Designing a minibinder for a Flammeovirga lipocalin-like protein

The site on this lipocalin-like domain-containing protein from Flammeovirga poses a mixed chemical problem. Its strands carry hydrophobic side chains and glycines among charged residues, with a helical stretch alongside. A binder must cover the greasy patches while leaving nearby charges either paired or in water.

Target sequence: MKTITKIIGLFSLSLGFMMLLSTESMAQDLEKRKSILISKDWTITDVKREKLSKQETYALDEGNTLHFSIDKKFGFKNNTNEYLAGKWIMGSKKELLLTHGKGDGSSDTASSRFKIVSISETRIILKKLDKPKGKFVLQ

Starting minibinder, 82 residues: SEEVKRYAGASVDELRELVKQSSNDDLIMEIIIFNIMLLEAAGKEEDDEKIDKLFFLLLDVNRRDLKSDPEVNGGGFRKINQ

None of these binders has been made or assayed; all structures and binding effects are computed. Each mutant is compared with the parent, the best design up to that point. Swaps are always in the binder, which meets the target through helix 3, helix 4 and the loop that follows.

1. Is Glu40Arg an upgrade? Prediction: No, more of a sidegrade, and the parent stays. In helix 3, Glu40 lies against target Met26, Ser92 and Lys93 and hydrogen-bonds to Ser92. Arginine keeps that bond and pairs with target Glu95, but sits near the like charge of Lys93, and salt bridges to target Lys72 and Arg113 disappear. The gains and losses may cancel.

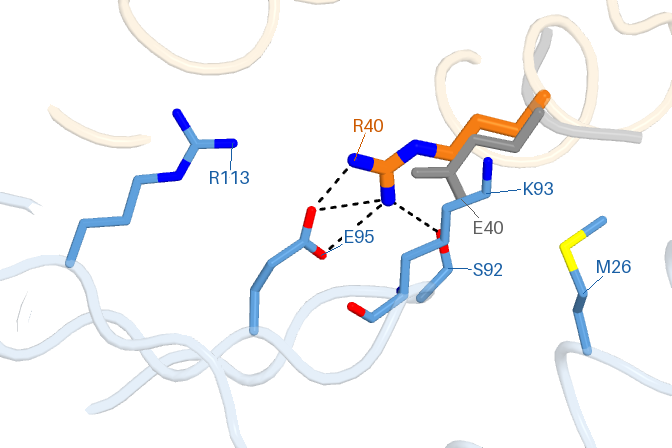
Glu40Arg, with the old side chain gray, the new one orange, and target residues including Ser92, Lys93 and Glu95 blue. Throughout, dashed lines are the polar contacts of just the one model drawn; some don't hold up in repeat predictions, and the text doesn't count them.

2. Which direction does binding move with Glu40Ala? Prediction: Sharply downward. The mutant cannot be placed reliably on the target. Alanine lacks the reach and hydrogen bonding that glutamate and arginine share, which suggests that a long polar side chain matters beside target Ser92.

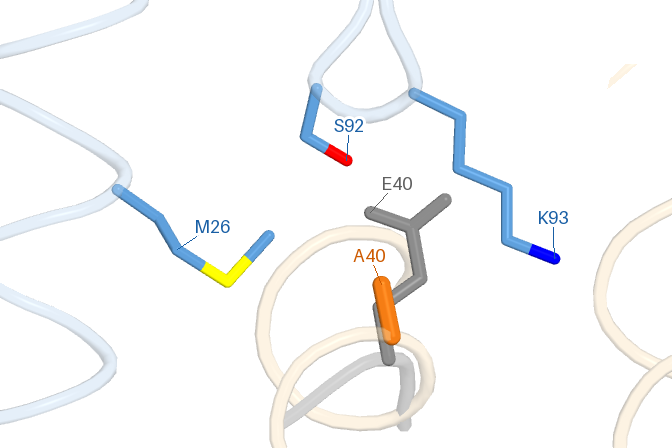
Glu40Ala with target Met26, Ser92 and Lys93.

3. Is binding worse or better with Leu58Phe? Prediction: Much worse. Leu58, in helix 4, rests on target Ile89 and Leu97, and no convincing complex emerges with phenylalanine. Both are hydrophobic, so the ring's size or shape is the likely trouble.

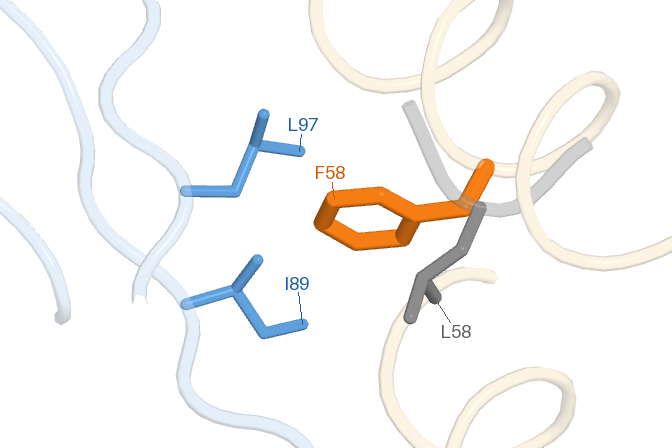
Leu58Phe beside target Ile89 and Leu97.

4. Put plainly, does Leu59Phe help or harm binding? Prediction: It harms. Leu59, next along helix 4, also touches target Leu97. The mutant's placement is uncertain, but a rigid ring may fit this patch less well than leucine does.

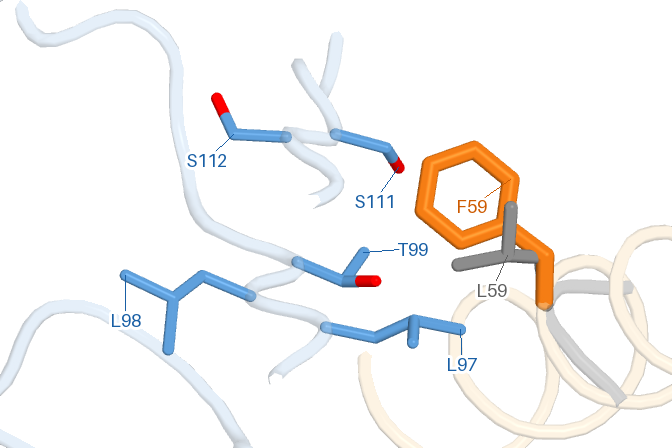
Leu59Phe near target Leu97, Thr99 and Ser111.

5. Does Asp69Asn + Val72Gly make a stronger or weaker binder? Prediction: Far weaker. In the parent's loop, Asp69 forms salt bridges with target Lys73 and Lys87, while Val72 covers target Leu84. The swaps remove a charge and a hydrophobic side chain, leaving no dependable binding geometry. Either loss could be responsible.

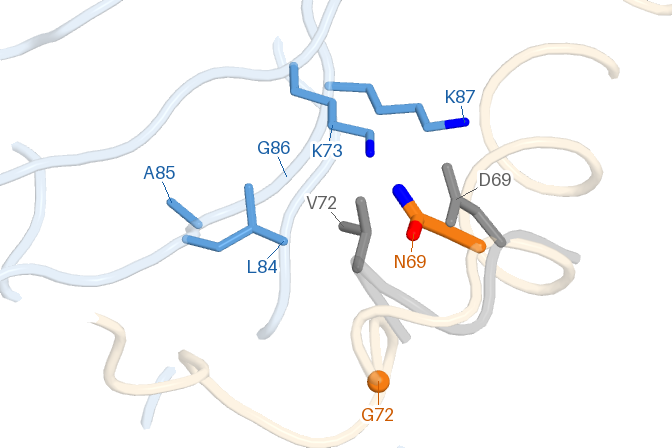
Asp69Asn + Val72Gly with target Lys73, Leu84 and Lys87.

6. Does binding go down after Leu66Arg? Prediction: No, it goes up greatly, and this mutant becomes the parent. Leu66, in helix 4, touches target Gly86, Thr99, His100 and Thr109; arginine lies along Lys87, Thr99 and His100. Its long chain and polar tip may suit this fairly polar patch. However, it forms no salt bridge and packing shifts elsewhere, so the contacts do not fully explain the gain.

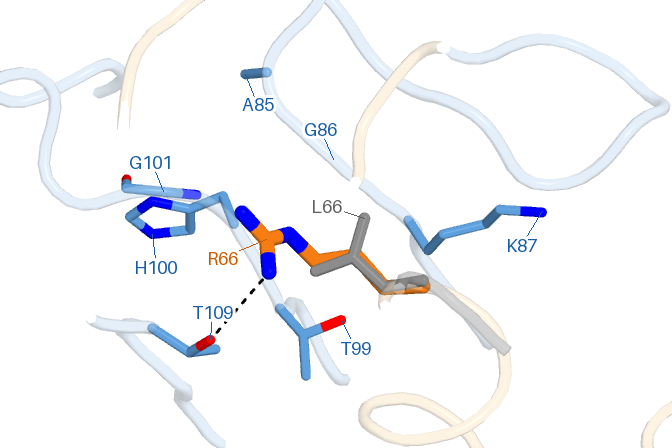
Leu66Arg among target Lys87, Thr99, His100 and Thr109.

7. Is Phe55Lys an upgrade? Prediction: No, a major downgrade. In helix 4, Phe55 lies over target Gly91, near Glu95 and Arg113. With lysine, the binder has no well-defined placement. Losing the flat ring and bringing a positive charge near Arg113 are both plausible costs.

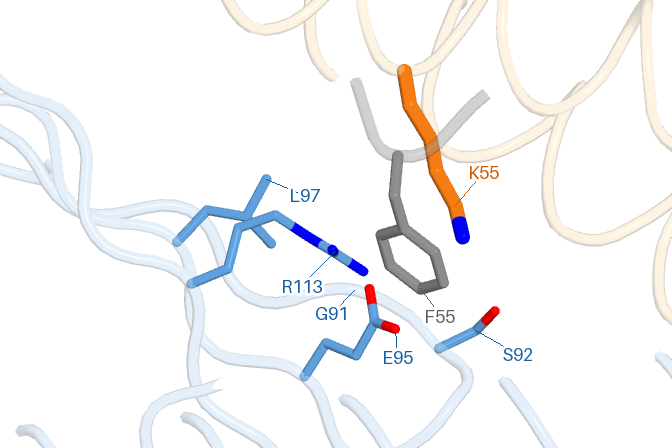
Phe55Lys with target Gly91, Glu95 and Arg113.

8. Which way does binding move with Met37Gln? Prediction: Steeply downward. Met37, in helix 3, nestles against Met26 and Ala27 of the target's helix. Glutamine gives no trustworthy complex despite its similar length, suggesting that this spot needs a nonpolar side chain.

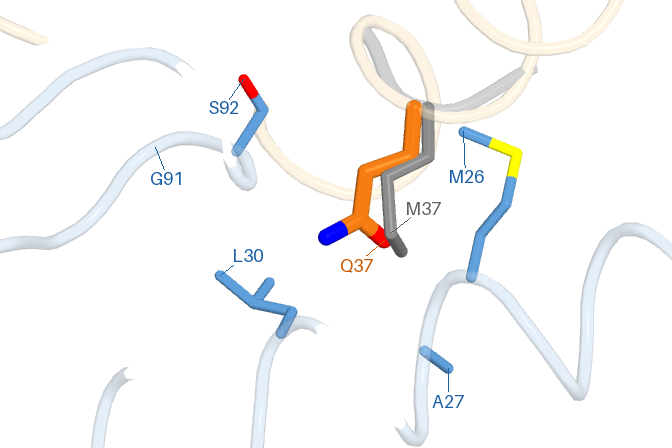
Met37Gln, overlaid on the parent's pose, near target Met26, Ala27 and Leu30.

9. Is binding worse or better with Leu38Ile + Lys79Pro? Prediction: Worse. Position 38, in helix 3, only grazes the target with either residue. In the loop, Lys79 contacts target Asn81 and Tyr83, whereas proline just brushes Asn81. The loop also loses a salt bridge to target Lys73 and a backbone hydrogen bond to target Gly103. Proline may distort it, though neither swap is tried alone.

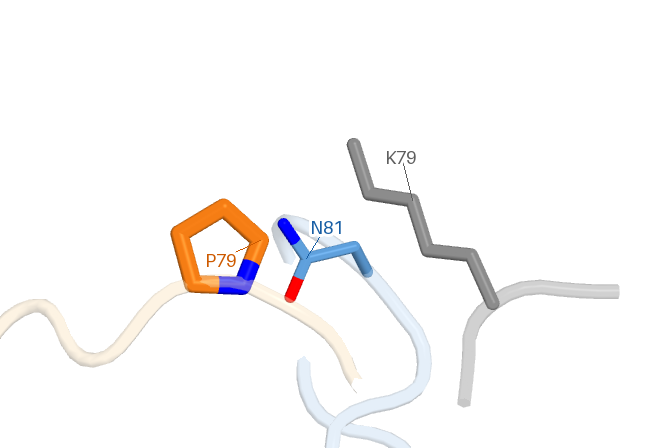
Lys79Pro beside target Asn81, with the parent overlaid on the mutant's pose.

10. Does Asn62Leu + Phe77Tyr help or harm binding? Prediction: It helps greatly, and both swaps join Arg66 in the new parent. In helix 4, Asn62 touches target Ile89 and hydrogen-bonds to Thr99. Leucine trades that bond for broad packing across target Lys87 to Ile89 and Leu97 to Thr99. In the loop, Tyr77 keeps the ring contacts with target Phe76 and Tyr83 and adds hydrogen bonds to the backbone of target Gly101 and Lys102. Both changes look useful, but their shares cannot be separated.

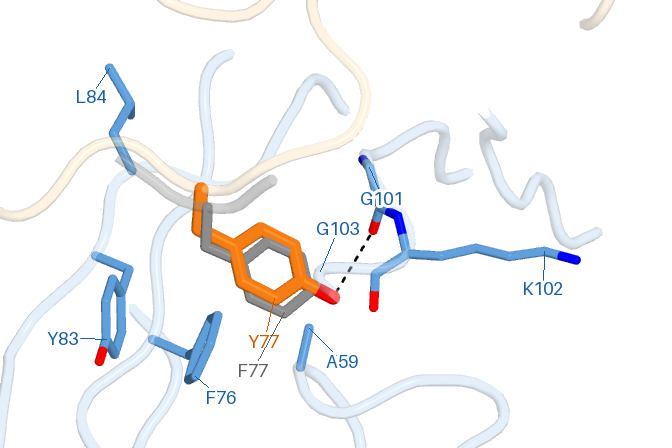
Phe77Tyr among target Phe76, Tyr83, Gly101 and Lys102.

11. Does Phe55Trp + Val72Phe give a stronger or weaker binder? Prediction: Much weaker. Trp55 keeps contact with target Gly91 and Glu95 but exchanges Arg113 for Leu97. Phe72 adds target Ala85 to valine's contacts, and helix 3 packing shifts. The extra bulk may unsettle the fit, but the contacts offer no clear cause for so large a drop.

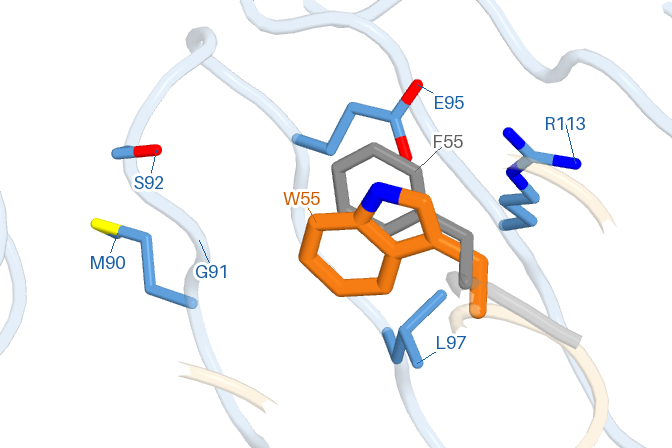
Phe55Trp with target Gly91, Glu95, Leu97 and Arg113.

12. Does binding fall after Phe56Asn + Arg66Phe? Prediction: No, it stays about level, and the parent is kept. In helix 4, Phe56 scarcely reaches target Arg113, while asparagine hydrogen-bonds to it. Phe66 retains arginine's partners and adds target Ala85, Gly86 and Gly101, but binder Asp69 loses its salt bridge to target Lys73. A positive charge at position 66 seems dispensable, at least alongside Asn56.

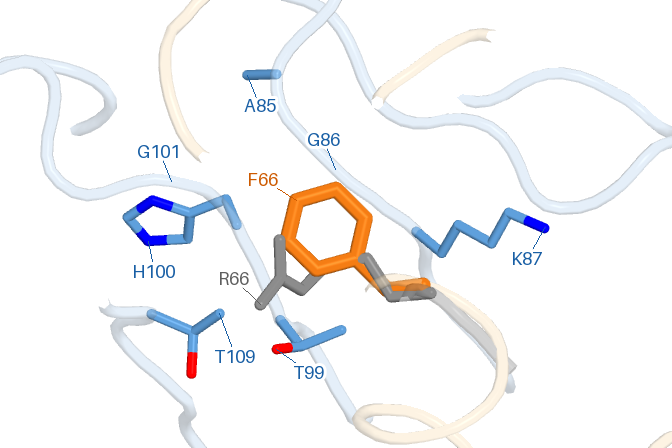
Arg66Phe near target Ala85, Lys87, Thr99 and His100.

13. Is Ile33Asn + Leu58Gln an upgrade? Prediction: No, a severe downgrade. Ile33 in helix 3 and Leu58 in helix 4 together cover target Ile89 and Gly91. With both made polar, no credible complex appears. Amides are probably costly to bury here, though either swap could dominate.

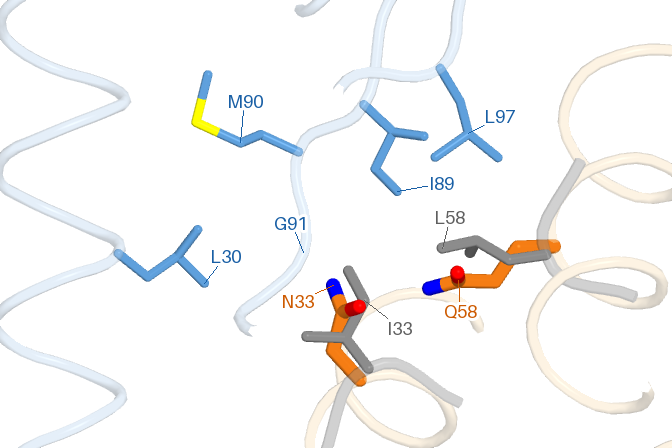
Ile33Asn + Leu58Gln around target Ile89, Gly91 and Leu97.

14. Which direction does binding take with Asp65Trp + Arg66Thr? Prediction: Far downward. In helix 4, Asp65 pairs with the charge of target Lys87, and Arg66 lies against the same lysine. The mutant's position on the target is unresolved. The lost salt bridge, tryptophan's bulk and threonine's short reach could each contribute.

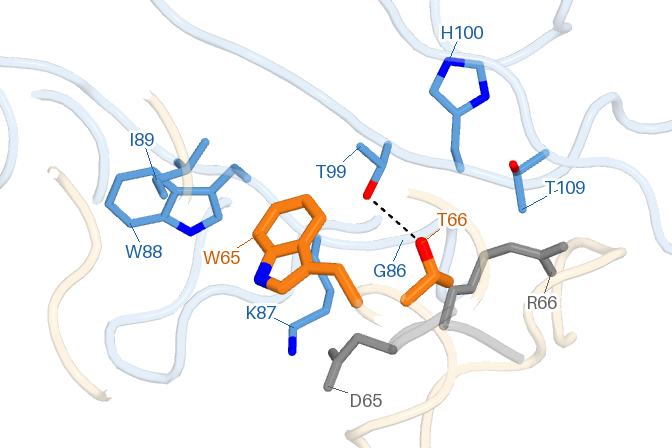
Asp65Trp + Arg66Thr with target Lys87, Thr99 and His100.

15. Is binding worse or better with Ala41Met + Tyr77Leu? Prediction: Worse. In helix 3, Met41 firms up alanine's faint contacts with target Ser22, Thr23 and Met26. Leu77, however, keeps only target Tyr83 of tyrosine's many partners and loses the hydrogen bonds to the target backbone. That loss is the likelier cause, although the swaps come together.

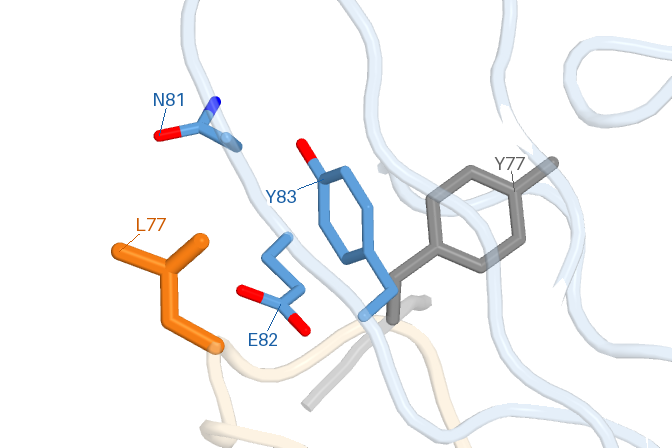
Tyr77Leu near target Asn81, Glu82 and Tyr83, with the parent overlaid on the mutant's pose.

16. In plain terms, does Phe55Tyr help or harm binding? Prediction: It harms. Tyrosine hydrogen-bonds to the backbone of target Ser92 and Lys93 but gives up phenylalanine's contacts with Glu95 and Arg113. Binder Ile33 and Leu58 also lose touch with target Gly91. The new bonds apparently do not repay the disturbed packing.

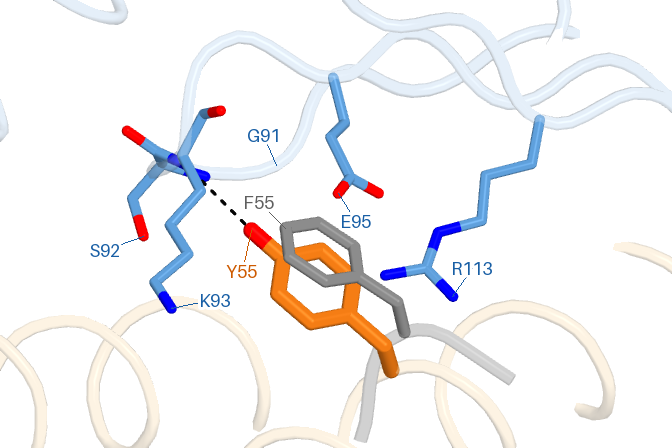
Phe55Tyr with target Gly91, Ser92, Lys93 and Glu95.

17. Does Ala41Ser make a stronger or weaker binder? Prediction: Neither; it is comparable to the parent, which stays. Ala41 only skims the target's helix, and serine keeps just a light touch on target Met26. This edge position seems to tolerate either small residue.

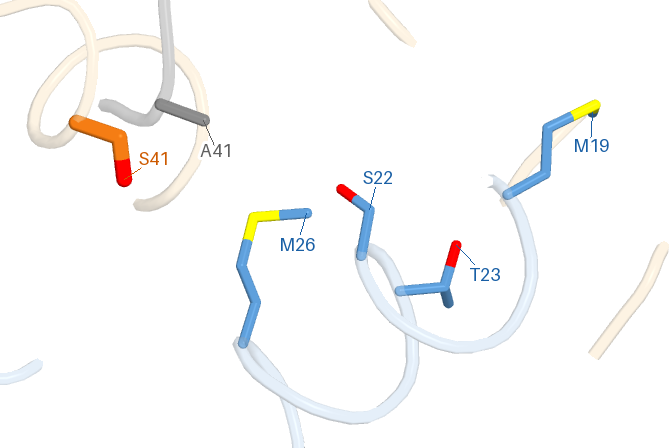
Ala41Ser beside target Met19, Ser22, Thr23 and Met26.

The best design overall is mutant 10, which carries Asn62Leu + Leu66Arg + Phe77Tyr and is predicted to bind far better than the start.

Final sequence: SEEVKRYAGASVDELRELVKQSSNDDLIMEIIIFNIMLLEAAGKEEDDEKIDKLFFLLLDVLRRDRKSDPEVNGGGYRKINQ

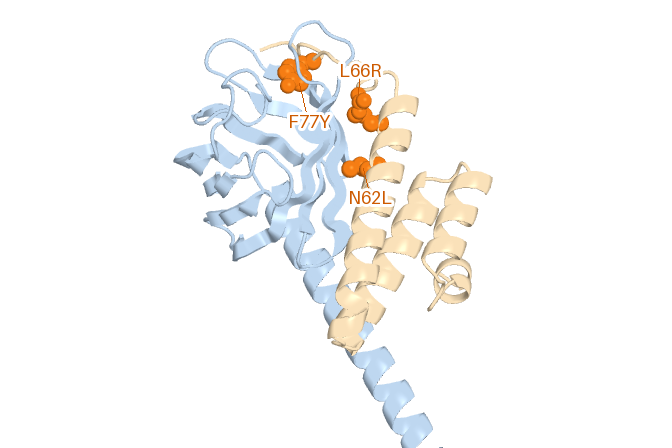
The final complex, with the target pale blue, the binder pale orange and the side chains changed from the start as orange spheres.

The predictions favor a closely fitted hydrophobic center: binder Ile33, Leu58, Leu59 and Leu62 over the target strands bearing Ile89 and Leu97, binder Phe55 over target Gly91, and binder Met37 against the target's helix. In the binder's loop they favor Tyr77, whose ring packs broadly while its hydroxyl can reach the target backbone, though its gain is seen only together with Leu62.

Around that center, the favored binder keeps Asp65 and Asp69 facing target lysines and a long polar residue at position 40. Position 66 does better with arginine than with leucine, and may also accept phenylalanine. Position 41 takes alanine or serine. The predictions argue against phenylalanine at 58 or 59, polar swaps in the center, and alanine at 40. From paired swaps, and so less certainly, they also argue against tryptophan at 55, removing the aspartates at 65 or 69, losing the ring at 77, and proline at 79.